User: What surface does this minibinder cover on its target, the nickel metallochaperone HypA from an Acidimicrobiia bacterium?
Target: MHEQSLVDDLVRKAKDAAFAEGATGVAGVHVTLGAMSHLSAEVLTEAFQRATHGSLLEGAELVIDVTSAIDDPHAQSVILTAVDVVV
Starting binder: NGEKILRRKGKITKRKPILKSEEEKKKFEKIRKILEEILEEIKGDEEKKELREAAEKILRAANIILEDYEEWLKNGGKPIYDEEYKEIEEIQ

The two are predicted to dock like this:
């Protein structure tokens, strides 16, 4: 599933950010969904829960911003904009 | 009390084009051409300003879609990643 693979990649990047800071946990993950990104907030949330189950990120708040501009250069993108790590 | 939350701000962009084939690309190229013809036909017609702006937006989106497909092909058919990290801040 293309959606799960993309979310797995984002979770991996969030884990890398947490490890780089020596974190004991992740409190939040901030994502922007482009208008043509192939993902809804609902699908992203379900995939995120699946990808984080049993991991450092389990229970992290997923903050999603959905954009509507089809002519945005990032309209086809999913963007990890911030990771909140507990240190 | 000893714990604190750090926000690592950045931009990690992953994108994959909507177009999956040369056949779909050709269809979008036809759409682009038709839009360009419409925009030329209504050029300077102030009564159709709102139509022109809508058509221009669709044309920009079509160009982005086509460009992303070509970039994806140049990337060996793999998703394109852009990474930029800017700052870390403490939040509470």
């Amino acid at each position: 599933m293309h959606e799960q693979s993309l979310v797995d990649d984002l979770v991996r990047k969030a884990k890398d950010a947490a490890f780089a800071e020596g974190a004991t946990g992740v409190a939040g993950v901030h994502v922007t969904l482009g208008a043509m990104s192939h993902l809804s907030a609902e699908v992203l949330t379900e995939a995120f829960q699946r990808a984080t189950h049993g991991s450092l990120l389990e229970g992290a708040e997923l903050v999603i911003d959905v954009t509507s501009a089809i002519d945005d250069p990032h309209a086809q993108s999913v963007i990890l904009t911030a990771v909140d790590v507990v240190v | 009390n000893g714990e604190k939350i750090l926000r690592r701000k950045g931009k990690i962009t992953k994108r994959k084009p909507i177009l999956k084939s040369e056949e779909e690309k050709k269809k979008f190229e036809k759409i682009r051409k038709i839009l360009e013809e419409i925009l030329e036909e209504i050029k300077g017609d102030e009564e159709k300003k709102e139509l022109r702006e809508a058509a221009e937006k669709i044309l920009r989106a079509a160009n982005i879609i086509l460009e992303d497909y070509e970039e994806w092909l140049k990337n060996g058919g793999k998703p394109i990643y852009d990474e930029e990290y800017k700052e870390i801040e403490e939040i509470q």

Advisor: It covers an exposed strand, an adjacent helix and nearby loops. The binder's first strand pairs with target residues V78 to V87, its second strand faces the helix around D9 and K13, and its second helix meets the loops bearing M36 and I70 to Q76. All structures and binding effects here are computed, not measured.

User: Is G10H expected to enhance or reduce affinity?

Advisor: Neither, so the starting design remains the current lead. Histidine keeps this first-strand position's backbone hydrogen bond to target T81 and adds no contact.

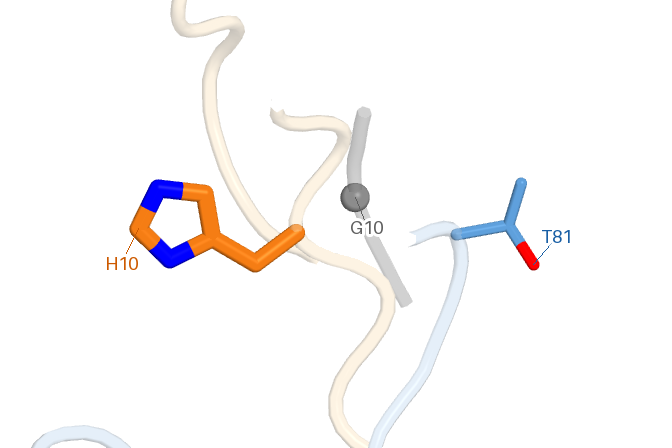
G10H beside target T81, with the old side chain gray, the new one orange and target residues blue. These views use one predicted model apiece and draw its polar contacts as dashes; the text goes by what most predictions agree on, which may be fewer bonds.

User: Were the binder to carry A61F, how would it fare?

Advisor: Likely worse than the current lead. A61, in the second helix, rests against target I70. The phenylalanine variant cannot be placed reliably, so crowding by the ring is only a guess.

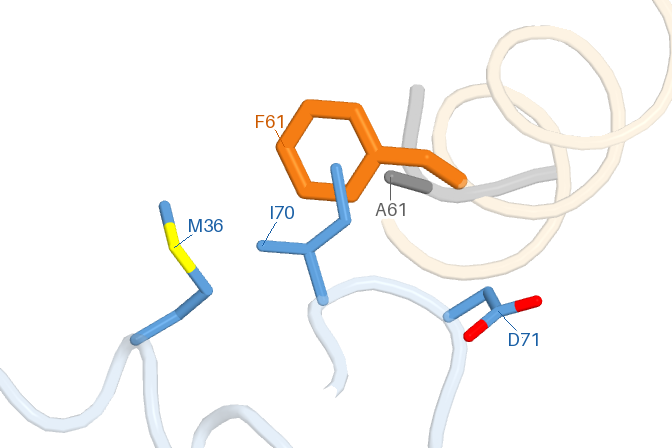
A61F with target M36, I70 and D71.

User: In which direction does E3G push binding?

Advisor: Nowhere, by prediction. The binder's loop glutamate lies against target V86, whereas glycine only grazes V86 and V87, so that contact seems dispensable.

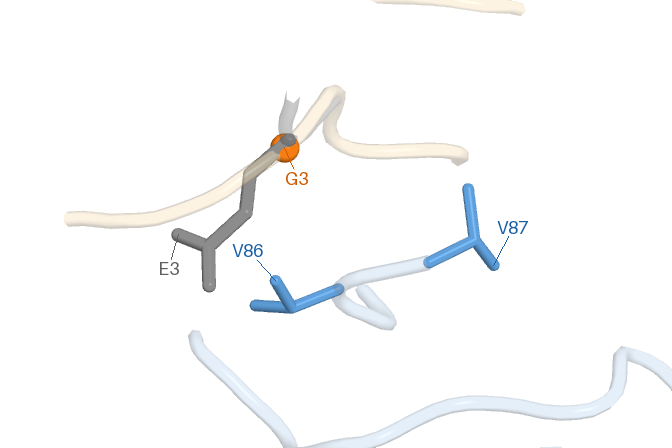
E3G with target V86 and V87.

User: Rate K14M: helps, hurts or neutral?

Advisor: It is predicted to help, and this variant becomes the current lead. The first-strand lysine contacts target L6 and forms a salt bridge with D9. Methionine gives up the bridge but nestles against target L6, D9, L10 and V78, keeping the backbone bond to V78. A flexible nonpolar chain probably suits this largely hydrophobic patch better than a charge.

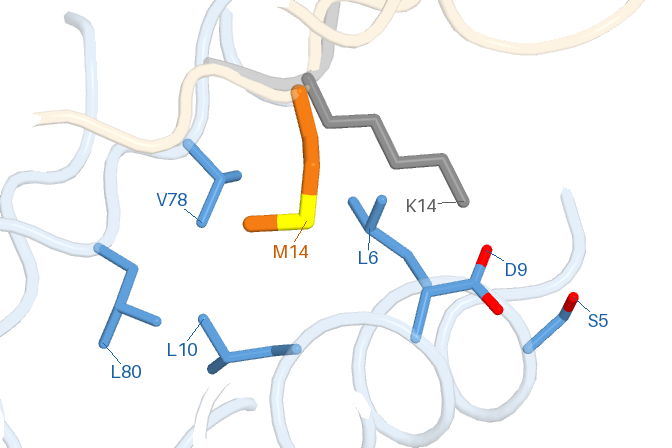
K14M with target S5, L6, D9, L10, V78 and L80.

User: What consequence does Y81I have for binding?

Advisor: Essentially none is predicted. On the second strand, tyrosine hydrogen-bonds to target D9, while isoleucine leans on K13 instead. Binder M14 also loses its packing against target V78. The gains and losses may cancel.

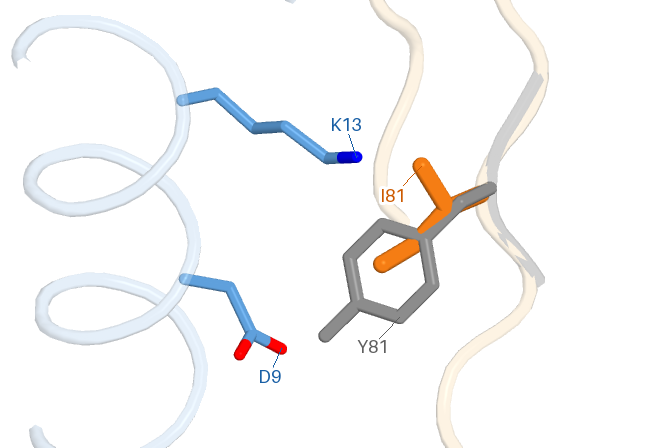
Y81I with target D9 and K13.

User: Briefly, how does I64L change binding?

Advisor: It leaves predicted binding as is. Isoleucine in the second helix touches target D71; leucine, similar in size and chemistry, also reaches P73 without apparent benefit.

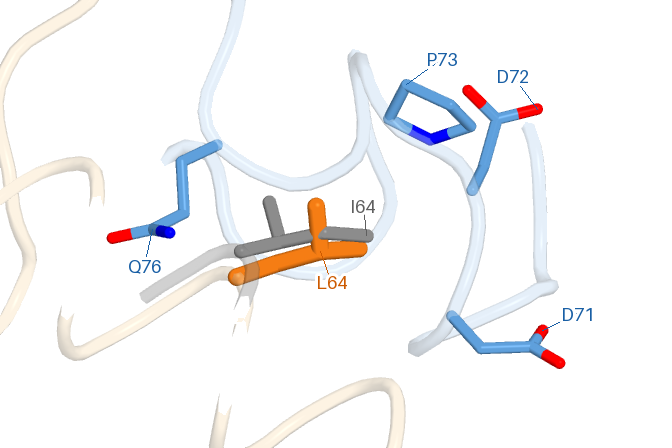
I64L with target D71, D72, P73 and Q76.

User: Should I5F raise or lower affinity?

Advisor: It is expected to do neither. This first-strand side chain trades target D84 for A27 and V86, while binder R15 leaves target S77. The position seems to tolerate either nonpolar shape.

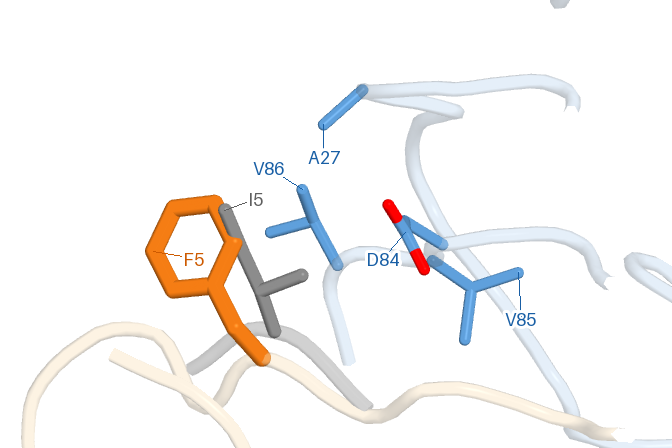
I5F with target A27, D84, V85 and V86.

User: How would a variant with G10L compare with the current lead?

Advisor: Likely far better, and it takes over as the current lead, retaining K14M. Glycine offers only the backbone bond to target T81; leucine keeps it and packs against L80, T81 and A82. Binder E83 and Y85 gain packing on target K13 and A17, while binder R8, K11 and R15 lose theirs on A17, I79 and S77. Since histidine brings no gain here, nonpolar fit probably matters more than bulk alone.

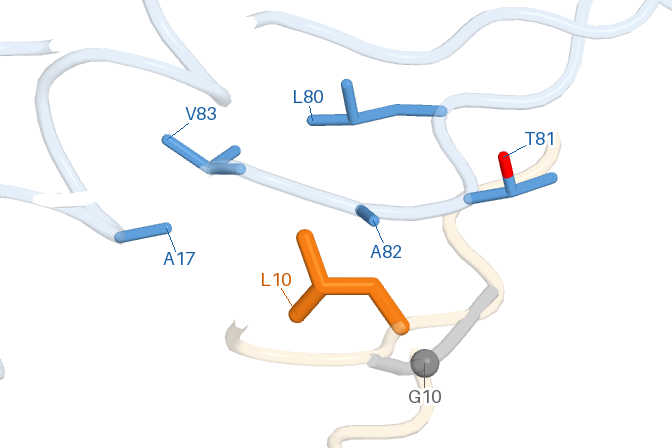
G10L with target A17, L80, T81, A82 and V83.

User: Which way does I88Y move binding?

Advisor: Sharply downward, in the predictions. The second-strand isoleucine sits against target E21. Tyrosine keeps that contact and adds a hydrogen bond to it, but binder Y85 comes away from target A17. The larger ring may disturb how the strand lies on the helix.

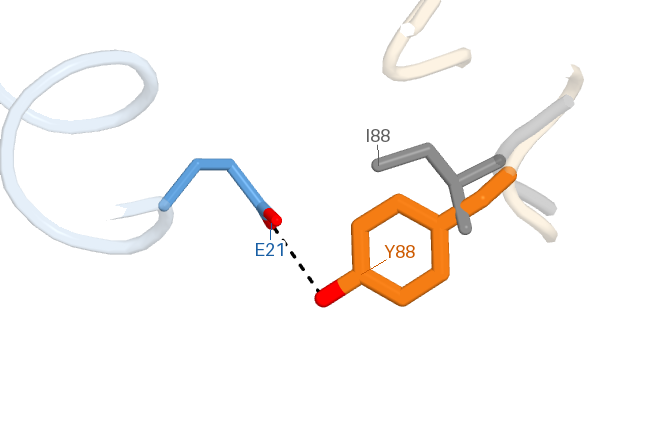
I88Y with target E21.

User: Does I65H help, hurt or make no difference?

Advisor: It is predicted to hurt. Both side chains reach from the second helix to target M36. Histidine adds a hydrogen bond to Q76, and binder R15 regains S77, but binder K16 loses its backbone bond to Q76. A polar ring may suit methionine less well and unsettle the neighboring loop.

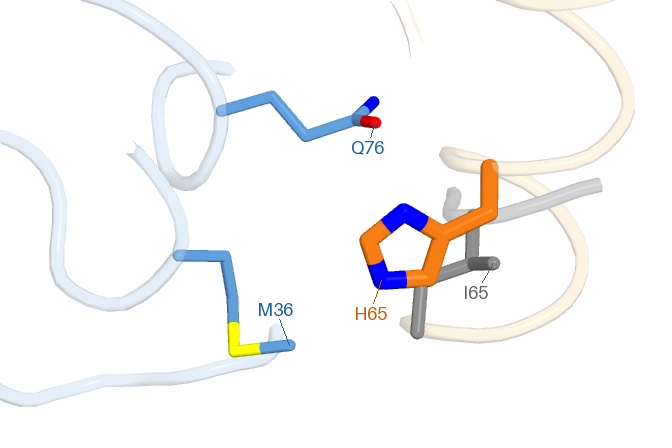
I65H with target M36 and Q76.

User: What does R8F do to binding?

Advisor: Predicted binding becomes much weaker. In the current lead, this first-strand arginine forms a salt bridge with target E21. Phenylalanine keeps the backbone bond to V83 and contacts E21 and V85, but cannot pair with the charge. Binder L10, E83 and Y85 also lose packing on target A82, K13 and A17.

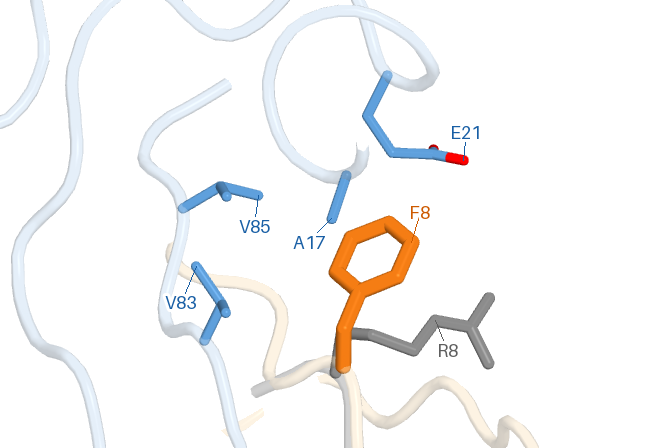
R8F with target A17, E21, V83 and V85.

User: How does R8M affect binding?

Advisor: It erodes predicted binding, though less than R8F. Methionine touches target A17, E21 and V85, but the salt bridge disappears, as does packing by binder E83, Y85 and I91. Both mutations suggest that nonpolar contact cannot replace arginine's pairing with E21.

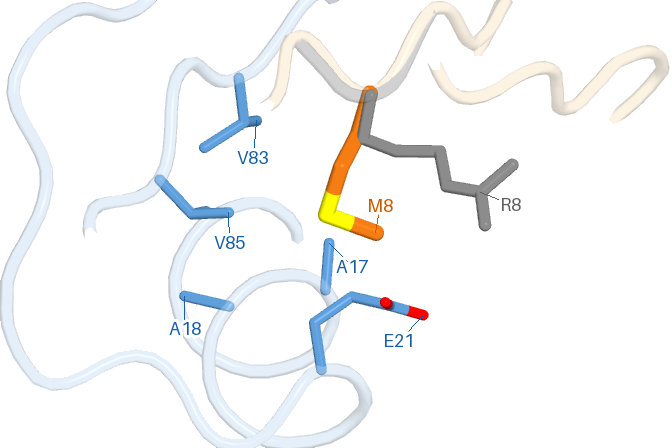
R8M with target A17, A18, E21, V83 and V85.

User: Is E3V expected to enhance or reduce affinity?

Advisor: Neither is expected. Valine loosens the glutamate's contact with target V86, merely brushing V86 and V87. As with glycine, this loop position appears to contribute little.

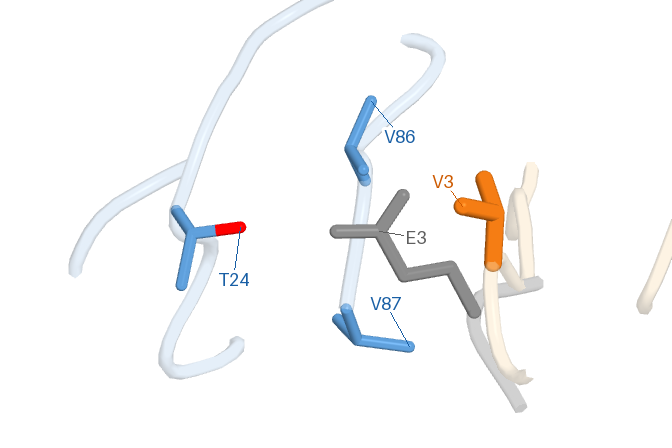
E3V with target T24, V86 and V87.

User: If the binder carried P79L, how would it fare?

Advisor: Likely on par with the current lead. The loop proline touches target L6; leucine extends to D9 as well, and binder Y81 picks up target K13. The contacts don't explain why this brings no gain.

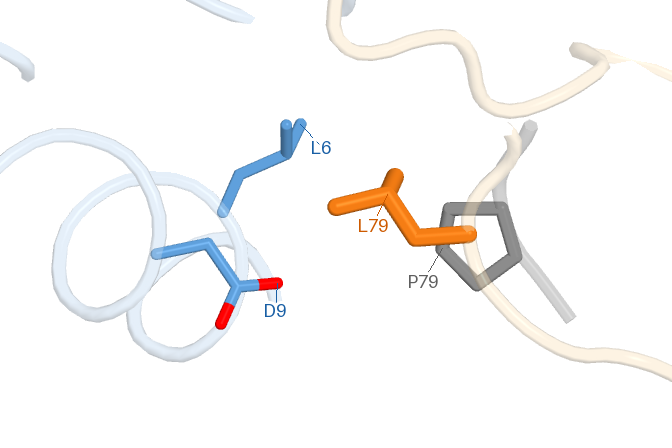
P79L with target L6 and D9.

User: Where does K9H push binding?

Advisor: It is predicted to stay put. Lysine and histidine alike only skim target T81 and A82 from the first strand, so little is at stake.

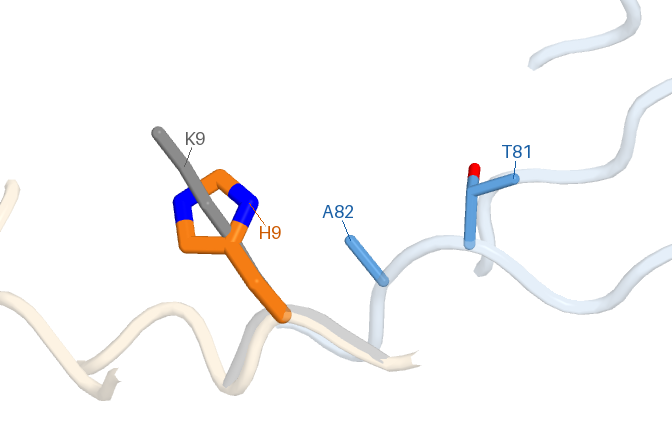
K9H with target T81 and A82.

User: How do you rate R15E?

Advisor: It hurts, according to the predictions. This first-strand arginine hardly reaches target P73, Q76 and S77. Glutamate settles against Q76, but binder K16 loses its backbone bond to that residue and binder D68 its packing there. The new contact may displace more useful ones.

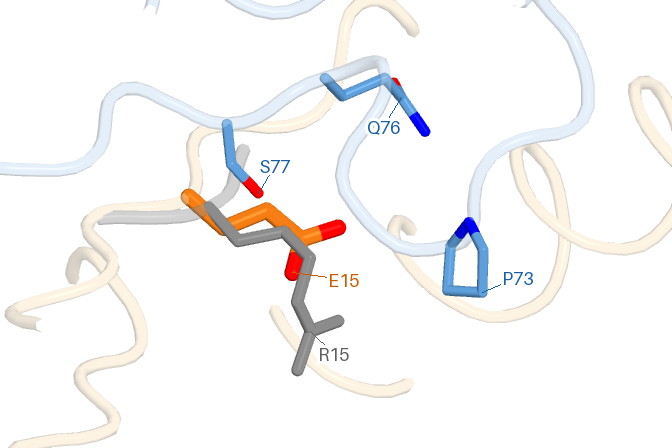
R15E with target P73, Q76 and S77.

User: What consequence does K16E have?

Advisor: Predicted binding becomes stronger, making this variant the current lead. In the loop after the first strand, glutamate keeps lysine's backbone bond to target Q76 and adds contact with H38, plausibly a better neighbor for an acid than for a positive charge. Binder M14 and I64 gain packing on target L6 and D72, while binder D68 loses its packing on Q76.

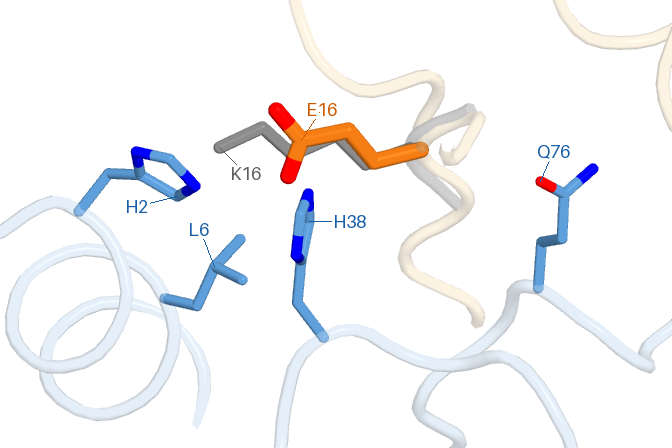
K16E with target H2, L6, H38 and Q76.

User: Which design is best overall?

Advisor: G10L+K14M+K16E, predicted to bind far better than the start, with a confidently modelled interface.
Final binder: NGEKILRRKLKITMREPILKSEEEKKKFEKIRKILEEILEEIKGDEEKKELREAAEKILRAANIILEDYEEWLKNGGKPIYDEEYKEIEEIQ

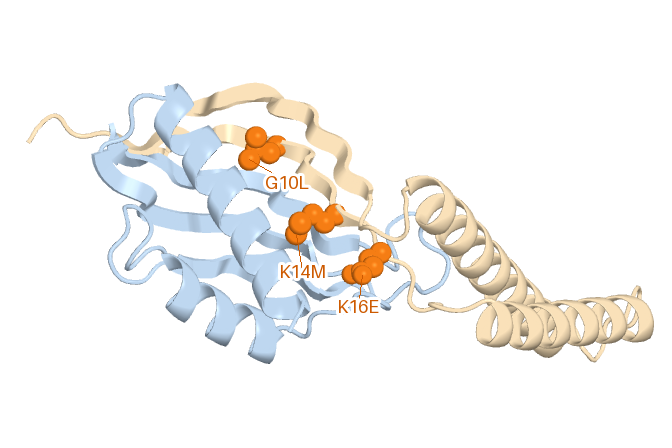
The whole final complex, with the target pale blue, the binder pale orange and the side chains that differ from the start as orange spheres.

User: What does this target want from a binder?

Advisor: The predictions favor a strand paired with target V78 to V87, carrying nonpolar side chains in the right places: leucine at binder position 10 against target L80 and A82, and methionine at 14 against target L6, L10 and V78. They also favor arginine at 8 for target E21, glutamate at 16 near target H38, and an intact backbone bond from 16 to target Q76. Salt bridges from binder R7, R60 and E83 to target D84, D71 and K13 persist, though no variant tests them.

Binder positions 3, 5, 9, 64, 79 and 81 tolerate the mutations tried. The predictions argue against nonpolar replacements for binder R8, glutamate at 15, and rings in place of A61, I65 or I88, even where a ring adds a hydrogen bond.